Biochemist: The target is a PD(D/E)XK endonuclease domain-containing protein from Paracoccaceae, possibly just one domain of it: MPVQMPLANLTLPPVALHDAAAVSALWSFPDLDTGTLCHHAKILGEAGERFVDSILLRFGMLPLALPEHSSADRLVLHPCAVLKLQVKTATAQRGGGWHFNISKGYNHSPGGVGPYAASDFDLLALVVLPENVVRFSRDRRSSQRIMRSEIAGLRADPRASLEEAMLALGLAAPAPPDNGLAALEGPALIP

The starting design is a 64-residue minibinder: SNMTIEEQKQELTYQIEYYIDRAKELNKKIREGTATEKDRKDFENALGTAVELIFQYEIVKAQQ

Predicted complex (target, then binder):
């Protein structure tokens, strides 16, 4: 049934990606050179943050994204805890492992590059994105590594490092409240 | 308000950090068993305020 009206008015624009060289640069991830990985570090860092969100949600912890210039990447909510979480993502292997720079600021920023303070975050998540693993800790040292020998263990049990870090913060591992505990009702449930 | 979008984002970022830090302090008292009844109410208000401000930040960001 042909329509007399111009069908051009109903055409959707073609799916227009950027030119093929720019858009497809990440298509072969993780098999990319270091220059390409560095050039796309912002979006790969976002991928690492979302990977950590997925892990936390599986364990019943709710991550909320914080503003861009906040001291941490996430506010993490659980009935027994209110935590600030920082995520650092590595994409290129170096020296038998992956290196993480745990500092705030950037070169030539007004405050320069410096260490995180204790008040900046409670929990650190180190993501090895090519291997799809995370290690949680309270460690604020400015230079940290995850060695290739650690990867299999991190993949097998991502909860172990999270539980250890929470215990070190004085928190019990996330668990269902007992019958008498009503302490952390959500704000939306309280008038 | 005559604040620009960037000024609104900066103010929200400051307020969010303030209320998160307040909520964390109060949560620590609750976990340690040293919280007063006022501390528990203040915790709920601080955490609720922080979450609402996070939502407002996303609304302001979406206006860009």
């Amino acid at each position: 049934m042909p329509v007399q009206m111009p069908l051009a008015n109903l055409t959707l624009p073609p799916v227009a990606l950027h030119d093929a060289a720019a858009v497809s640069a990440l298509w072969s991830f993780p098999d990319l050179d270091t220059g390409t990985l560095c050039h796309h570090a912002k979006i790969l860092g976002e991928a690492g943050e979302r990977f950590v969100d997925s892990i936390l949600l599986r364990f019943g912890m709710l991550p909320l994204a914080l503003p861009e210039h906040s001291s941490a990447d996430r506010l993490v909510l659980h009935p027994c805890a209110v935590l600030k979480l920082q995520v650092k993502t590595a994409t290129a292997q170096r020296g038998g492992g992956w290196h993480f720079n745990i500092s705030k600021g950037y070169n030539h920023s007004p405050g320069g590059v410096g260490p995180y303070a204790a008040s900046d975050f409670d929990l650190l998540a180190l993501v090895v994105l090519p291997e799809n693993v995370v290690r949680f800790s309270r460690d604020r040292r400015s230079s940290q590594r995850i060695m290739r020998s650690e990867i299999a263990g991190l993949r097998a049990d991502p909860r172990a490092s999270l539980e250890e870090a929470m215990l070190a913060l004085g928190l019990a591992a996330p668990a269902p409240p007992d019958n008498g505990l009503a302490a952390l009702e959500g704000p939306a449930l309280i008038p | 308000s005559n604040m620009t979008i960037e000024e609104q984002k900066q103010e929200l970022t400051y307020q969010i950090e303030y209320y998160i830090d307040r909520a964390k302090e109060l949560n620590k008292k609750i976990r340690e068993g040293t919280a007063t009844e006022k501390d528990r109410k203040d915790f709920e208000n601080a955490l609720g305020t922080a979450v609402e401000l996070i939502f407002q930040y996303e609304i302001v960001k979406a206006q860009q």

How does it sit?

Structural biologist: The structures and the effect of each substitution are computed, with nothing measured. Residues I number from 62 upward are the target's, and lower numbers are the binder's.

On binder helix 1, T13 and I16 rest against target P67, and I20 lies among L66, L75 and K84. E17 and D21 form salt bridges with K84, as K24 does with D122. K24 and N27 touch V82, and R31 reaches L171. On helix 2, F43 meets target V82, V51 meets L64, I54 meets L66, and Y57 lies against P67 while hydrogen-bonding to the E68 backbone.

Biochemist: Do I16L, K24I, L47Y and Y57L together make the association less stable?

Structural biologist: Yes, it is predicted to be far less stable, with no reliable pose. I24 cannot form a salt bridge with target D122, and L57 lacks tyrosine's hydroxyl. Either could matter, as could reshaping position 16 or enlarging L47, which only grazes target L77.

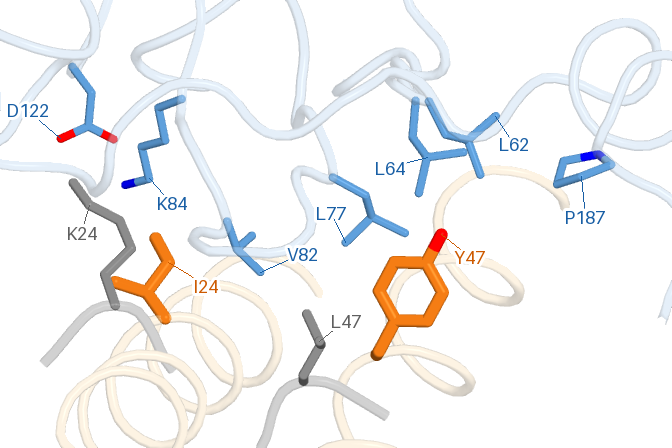
K24I and L47Y near target L77, V82 and D122, with old side chains gray, new ones orange and target residues blue. Throughout, dashed lines are the polar contacts of just the one model drawn; some don't hold up in repeat predictions, and the text doesn't count them.

Biochemist: Should Y57R go into affinity maturation?

Structural biologist: No, it seems to undermine predicted binding badly, leaving no dependable pose. Tyrosine offers a flat ring to target P67 and a hydrogen bond to the E68 backbone. A flexible, charged arginine probably cannot reproduce that fit.

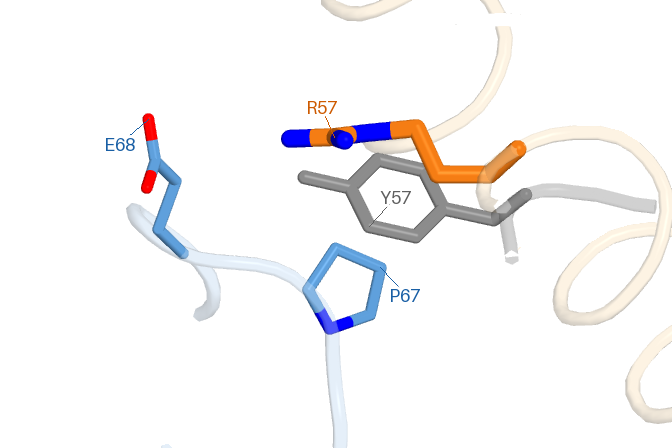
Y57R beside target P67 and E68.

Biochemist: Is binding preserved in the variant with E17H, D21N, K24I and Y57F?

Structural biologist: No, predicted binding is greatly reduced. The salt bridges to target K84 and D122 disappear. Instead, H17 hydrogen-bonds to S70, N21 hydrogen-bonds to K84, and I24 leans on V82 and K84. F57 keeps P67 but loses the E68 bond, and both I20 and I54 leave target L66. The blame can't be divided.

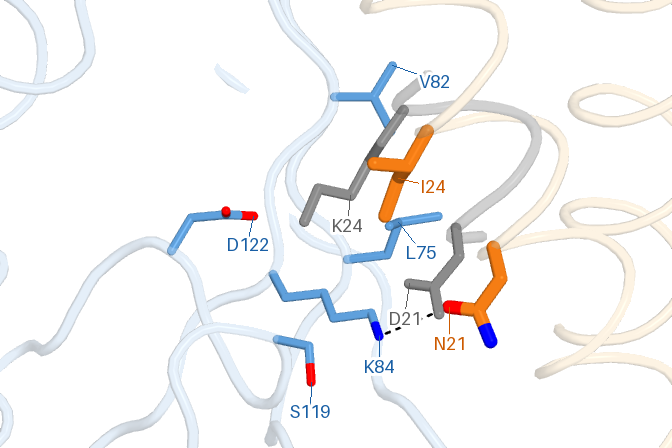
K24I and D21N near target V82, K84 and D122.

Biochemist: Do E44M, L47M, V51A and Y57M destabilize the complex?

Structural biologist: Yes, severely in the prediction, and the binder shifts. M47 reaches target L77 and V82, but the small A51 only brushes L64, and M57 retains P67 without the E68 hydrogen bond. Position 44 has no lasting contact either way. The losses plausibly outweigh the gain.

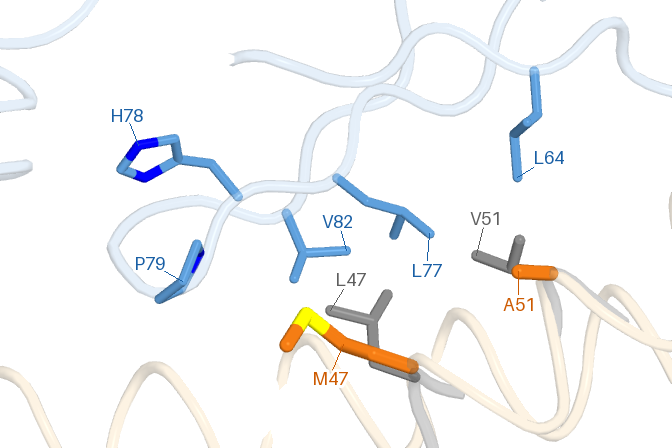
L47M and V51A near target L64, L77 and V82, with the old binder overlaid on the new pose.

Biochemist: Is E17Y alone worth taking into maturation?

Structural biologist: No, by itself it is predicted to weaken binding sharply. Glutamate's salt bridge to target K84 and hydrogen bond to S71 give way to packing and a hydrogen bond at S70. The pose moves, and I20 loses L66. In this setting, the new contact apparently doesn't repay those losses.

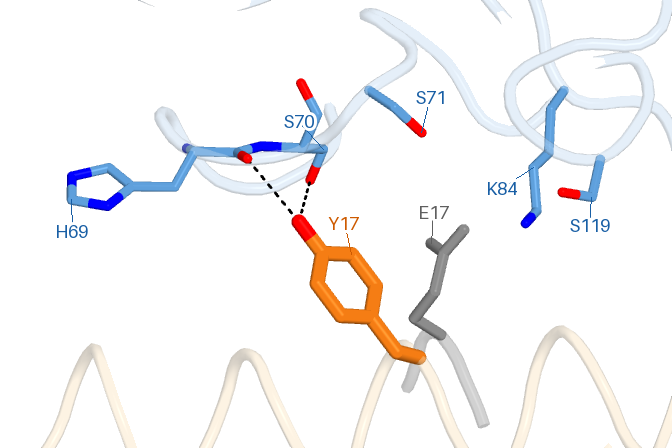
E17Y near target S70, S71 and K84.

Biochemist: Does the V51Y variant preserve binding?

Structural biologist: No, modelled binding is reduced. Tyrosine touches target L64 as valine does, but the binder repositions, bringing K24 against target K84. The ring may be too bulky for this spot on the strand.

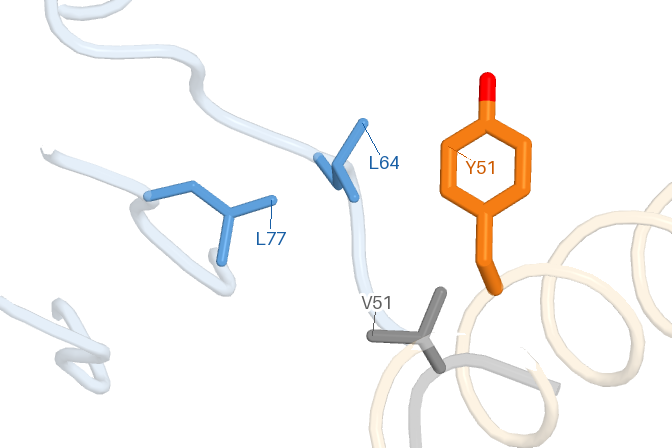
V51Y beside target L64 and L77.

Biochemist: Is the association less stable with R31E, F43L and Y57I?

Structural biologist: Yes, much less, as computed, and no trustworthy pose emerges. The substitutions reverse a charge beside target L171 and remove the aromatic rings facing V82 and P67. Any of these could contribute.

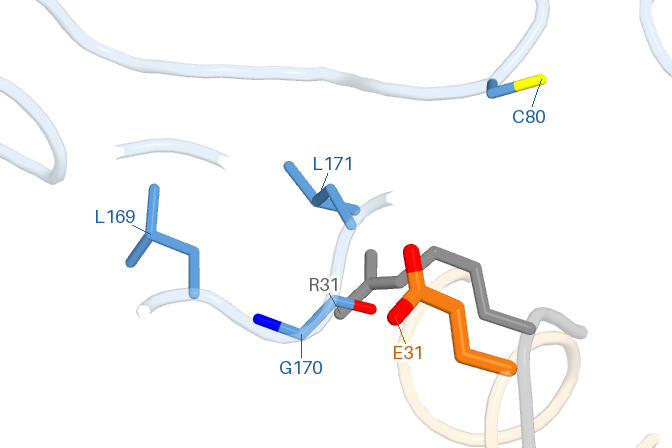
R31E near target C80 and L171, with the variant overlaid on the earlier pose.

Biochemist: Would you carry I20P into maturation?

Structural biologist: No, expected binding falls steeply. Of isoleucine's target partners L66, L75 and K84, proline keeps only L75. The E17 salt bridge and Y57 hydrogen bond also go. Proline is shorter and lacks a backbone amide hydrogen, so it probably disturbs helix 1 as well as its packing.

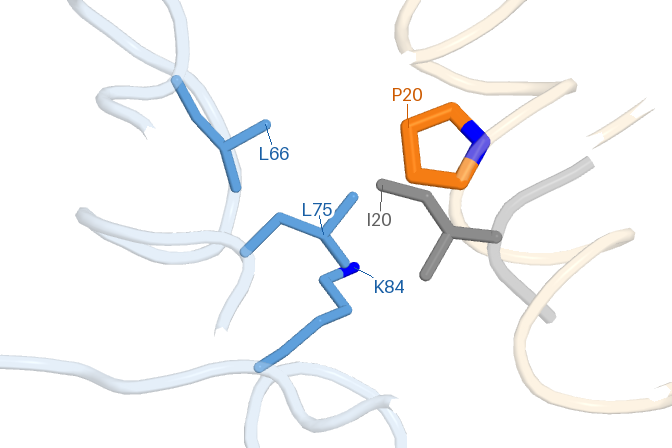
I20P among target L66, L75 and K84.

Biochemist: Is binding preserved with I20K?

Structural biologist: No, it is predicted to be far weaker, and the binder's placement becomes uncertain. Lysine would put a positive charge where isoleucine meets two target leucines and the positive K84, which is likely a poor match.

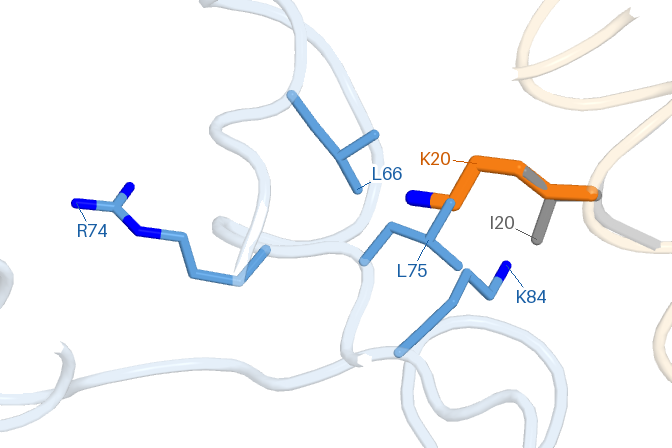
I20K near target L66, L75 and K84, with the variant overlaid on the earlier pose.

Biochemist: Does E44Q make the association less stable?

Structural biologist: No, computed stability is about the same. Neither side chain holds a lasting target contact, so removing the charge seems to matter little. I54 picks up target L64, but the starting sequence remains the working design.

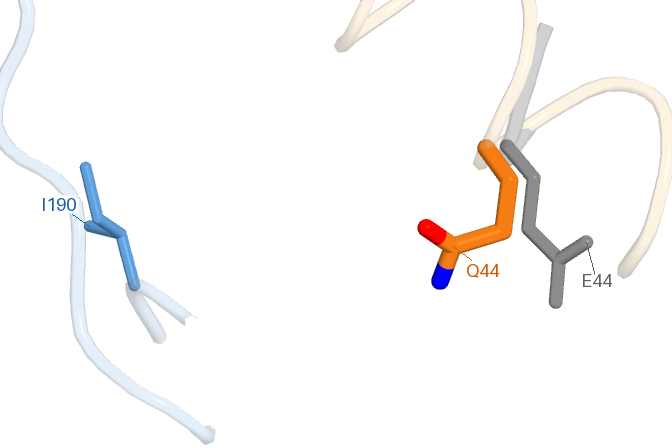
E44Q with target I190.

Biochemist: Should F43Y go into maturation?

Structural biologist: Yes, it seems to boost predicted binding, and it enters the working design. The helix 2 ring still rests on target V82, and I54 gains L64. That gain also appears with E44Q, to no benefit, so the contacts don't really explain the improvement.

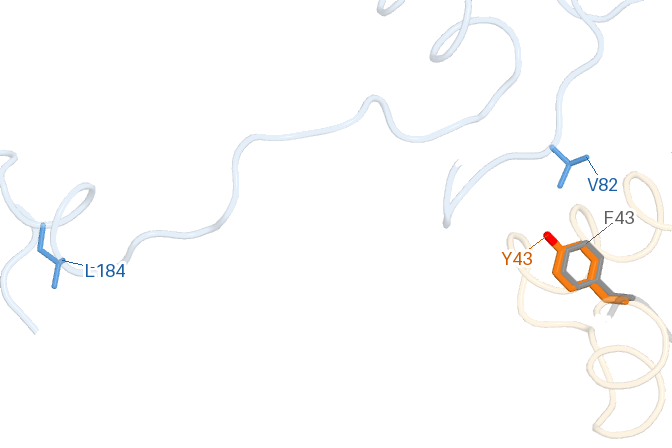
F43Y near target V82 and L184.

Biochemist: On that background, does binding survive T13I, E17D, I20L and K24E?

Structural biologist: No, it drops greatly in the prediction, with no convincing pose. K24E turns the partner of target D122 into a like charge, a plausible cause. But D17 also has less reach toward K84, and the side chains facing P67 and L75 change shape.

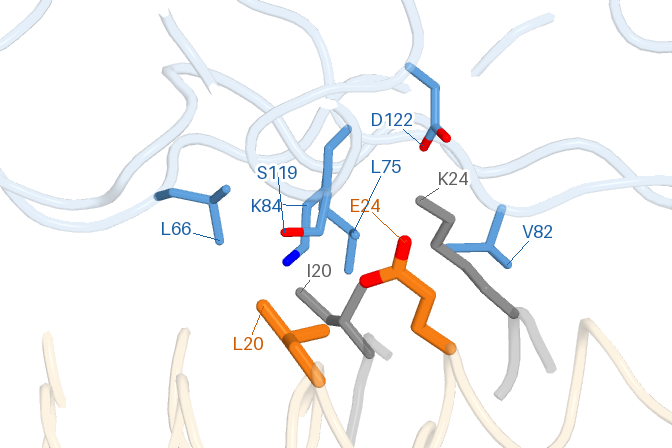
I20L and K24E near target L75, K84 and D122.

Biochemist: Do I16V, R31H, Y43R and Y57N loosen the association?

Structural biologist: Yes, the modelled complex is far less stable. V16 holds on to target P67, but H31 leaves L171, R43 only skims V82 and its neighbours, and N57 scarcely reaches P67 and loses the E68 bond. New contacts from T13 to target E68 and H69 apparently can't compensate.

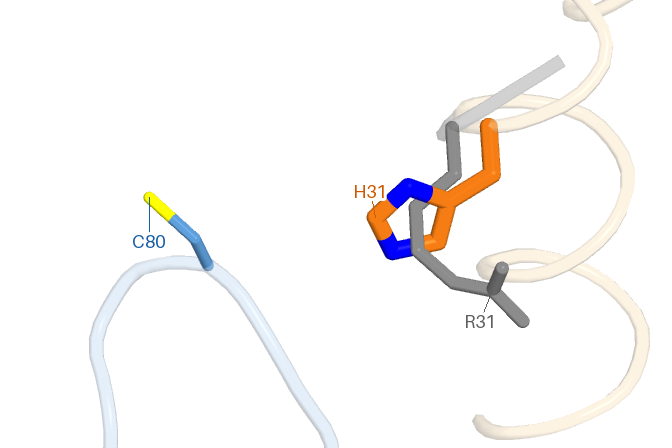
R31H near target C80, with the old binder overlaid on the new pose.

Biochemist: Do E17Y, L47Q and V51I belong in the maturation round?

Structural biologist: Yes, together they are predicted to strengthen binding, and all three join the working design. In a shifted pose, Q47 keeps target V82 and adds L77 and a hydrogen bond to the H78 backbone. The longer I51 spans L64 and L77, while Y17 trades S71 and K84 for a hydrogen bond to S70.

Elsewhere, K9 pairs with target E68, A23 meets V82, and K24 bonds to the V82 backbone, although D21 and I20 release K84 and I54 leaves L66. Since E17Y alone is harmful, its effect seems to depend on its neighbours, and no single substitution earns the credit.

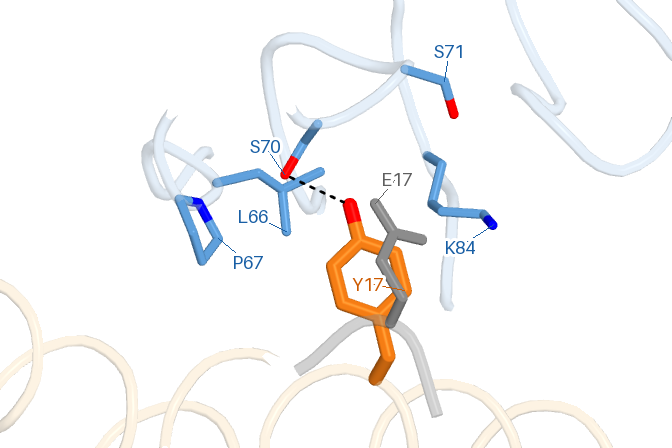
E17Y near target P67, S70, S71 and K84.

Biochemist: Is binding preserved with N27Q, G48A, E58Q and I59K?

Structural biologist: Preserved and improved, by prediction, so this becomes the working design. The contacts don't show why. Q27 gives up asparagine's hydrogen bond to the target C80 backbone, Q58 just grazes A65, and A48 and K59 have no persistent partner. Alanine may steady helix 2 better than glycine, but that isn't isolated.

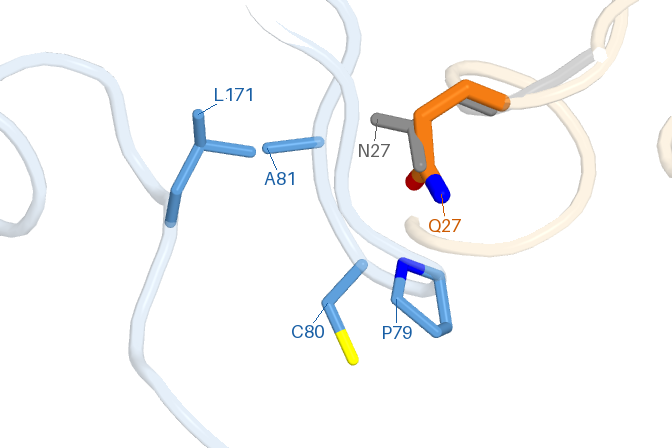
N27Q beside target P79, C80 and A81.

Biochemist: Do Y17L, R31M and K61R make the complex less stable?

Structural biologist: Yes, predicted stability falls a long way. M31 still touches target L171, and R61 keeps the packing and salt bridge that K61 now makes with E68. However, L17 loses the S70 hydrogen bond, and Y43 loses one it has acquired to the H78 backbone. Those are the likelier causes.

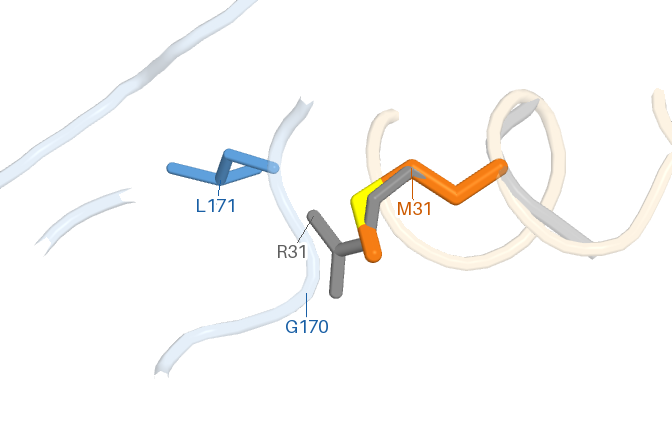
R31M near target G170 and L171, with the old binder overlaid on the new pose.

Biochemist: Should K61F go forward for maturation?

Structural biologist: No, it seems to undermine modelled binding severely. Near the end of helix 2, lysine lies along target E68 and pairs with its charge, whereas phenylalanine finds no stable contact. As a lone substitution, it suggests that this pairing matters.

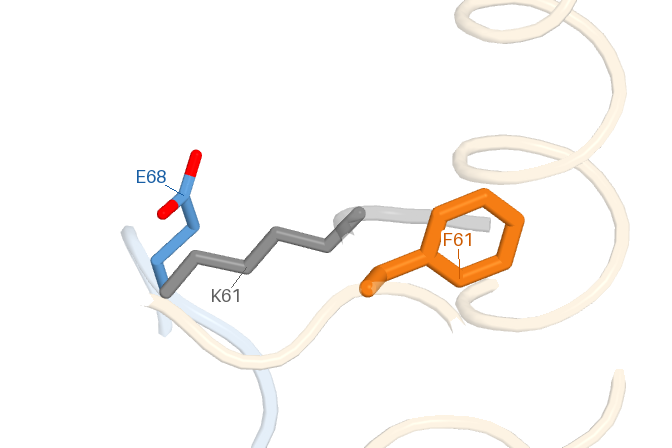
K61F with target E68.

Biochemist: Does the variant with T13I, Q27M, Y43F and F55L retain binding?

Structural biologist: No, computed binding is much reduced. I13 keeps target P67 and M27 settles against C80. But F43, though still on V82, lacks the hydroxyl that bonds to the H78 and P79 backbone, and L55 loses phenylalanine's contact with L64. Y57 and K61 also loosen their hold on E68. Several losses may add up.

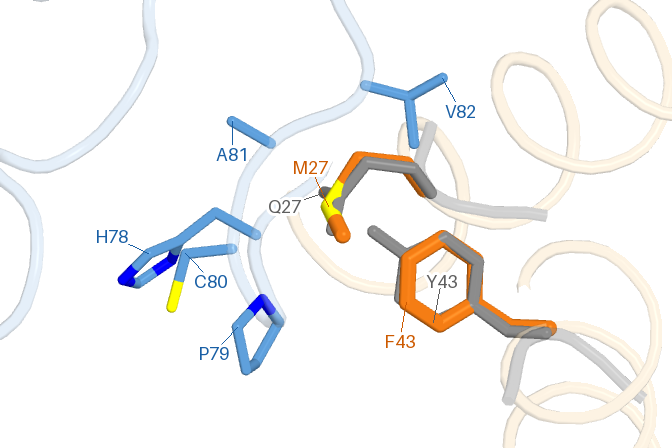
Y43F and Q27M near target H78, P79, C80 and V82.

Biochemist: Which design comes out best overall?

Structural biologist: The one carrying E17Y, N27Q, F43Y, L47Q, G48A, V51I, E58Q and I59K. It is predicted to bind far better than the start, with a confidently modelled interface: SNMTIEEQKQELTYQIYYYIDRAKELQKKIREGTATEKDRKDYENAQATAIELIFQYQKVKAQQ

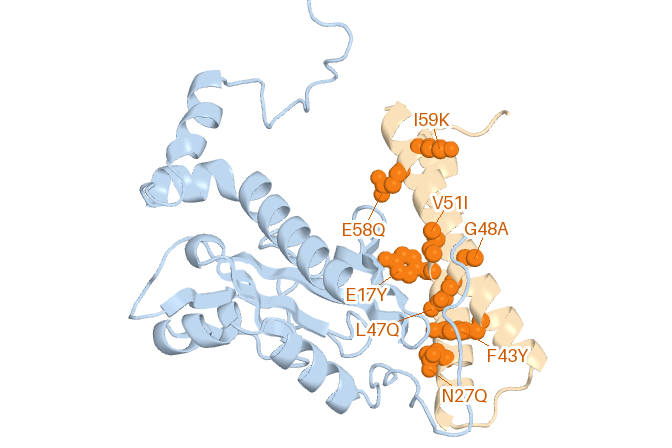
The final complex, with the target pale blue, the binder pale orange and side chains that differ from the start as orange spheres.

Biochemist: So what does this target want from a binder?

Structural biologist: The predictions favor a hydrophobic centre over the target's strands: I20 and I54 on L75, A23 on V82, I51 across L62, L64 and L77, and I54 and F55 on L64. Around it, they favor side chains that both pack and hydrogen-bond. Y43 and Q47 cover V82 while bonding to the backbone around H78, and Y57 joins T13 and I16 on P67 while bonding to E68. At the edges, R31 rests on L171, and lysines meet the target's acids, K9 and K61 at E68 and K24 at D122. Y17, bonded to S70, is favored only in company with other substitutions.

They argue against proline or lysine at binder position 20, a bulky tyrosine at 51 and phenylalanine at 61. Every variant replacing Y57 or K24 also fares far worse, although only Y57R changes one of them alone, so both are best kept.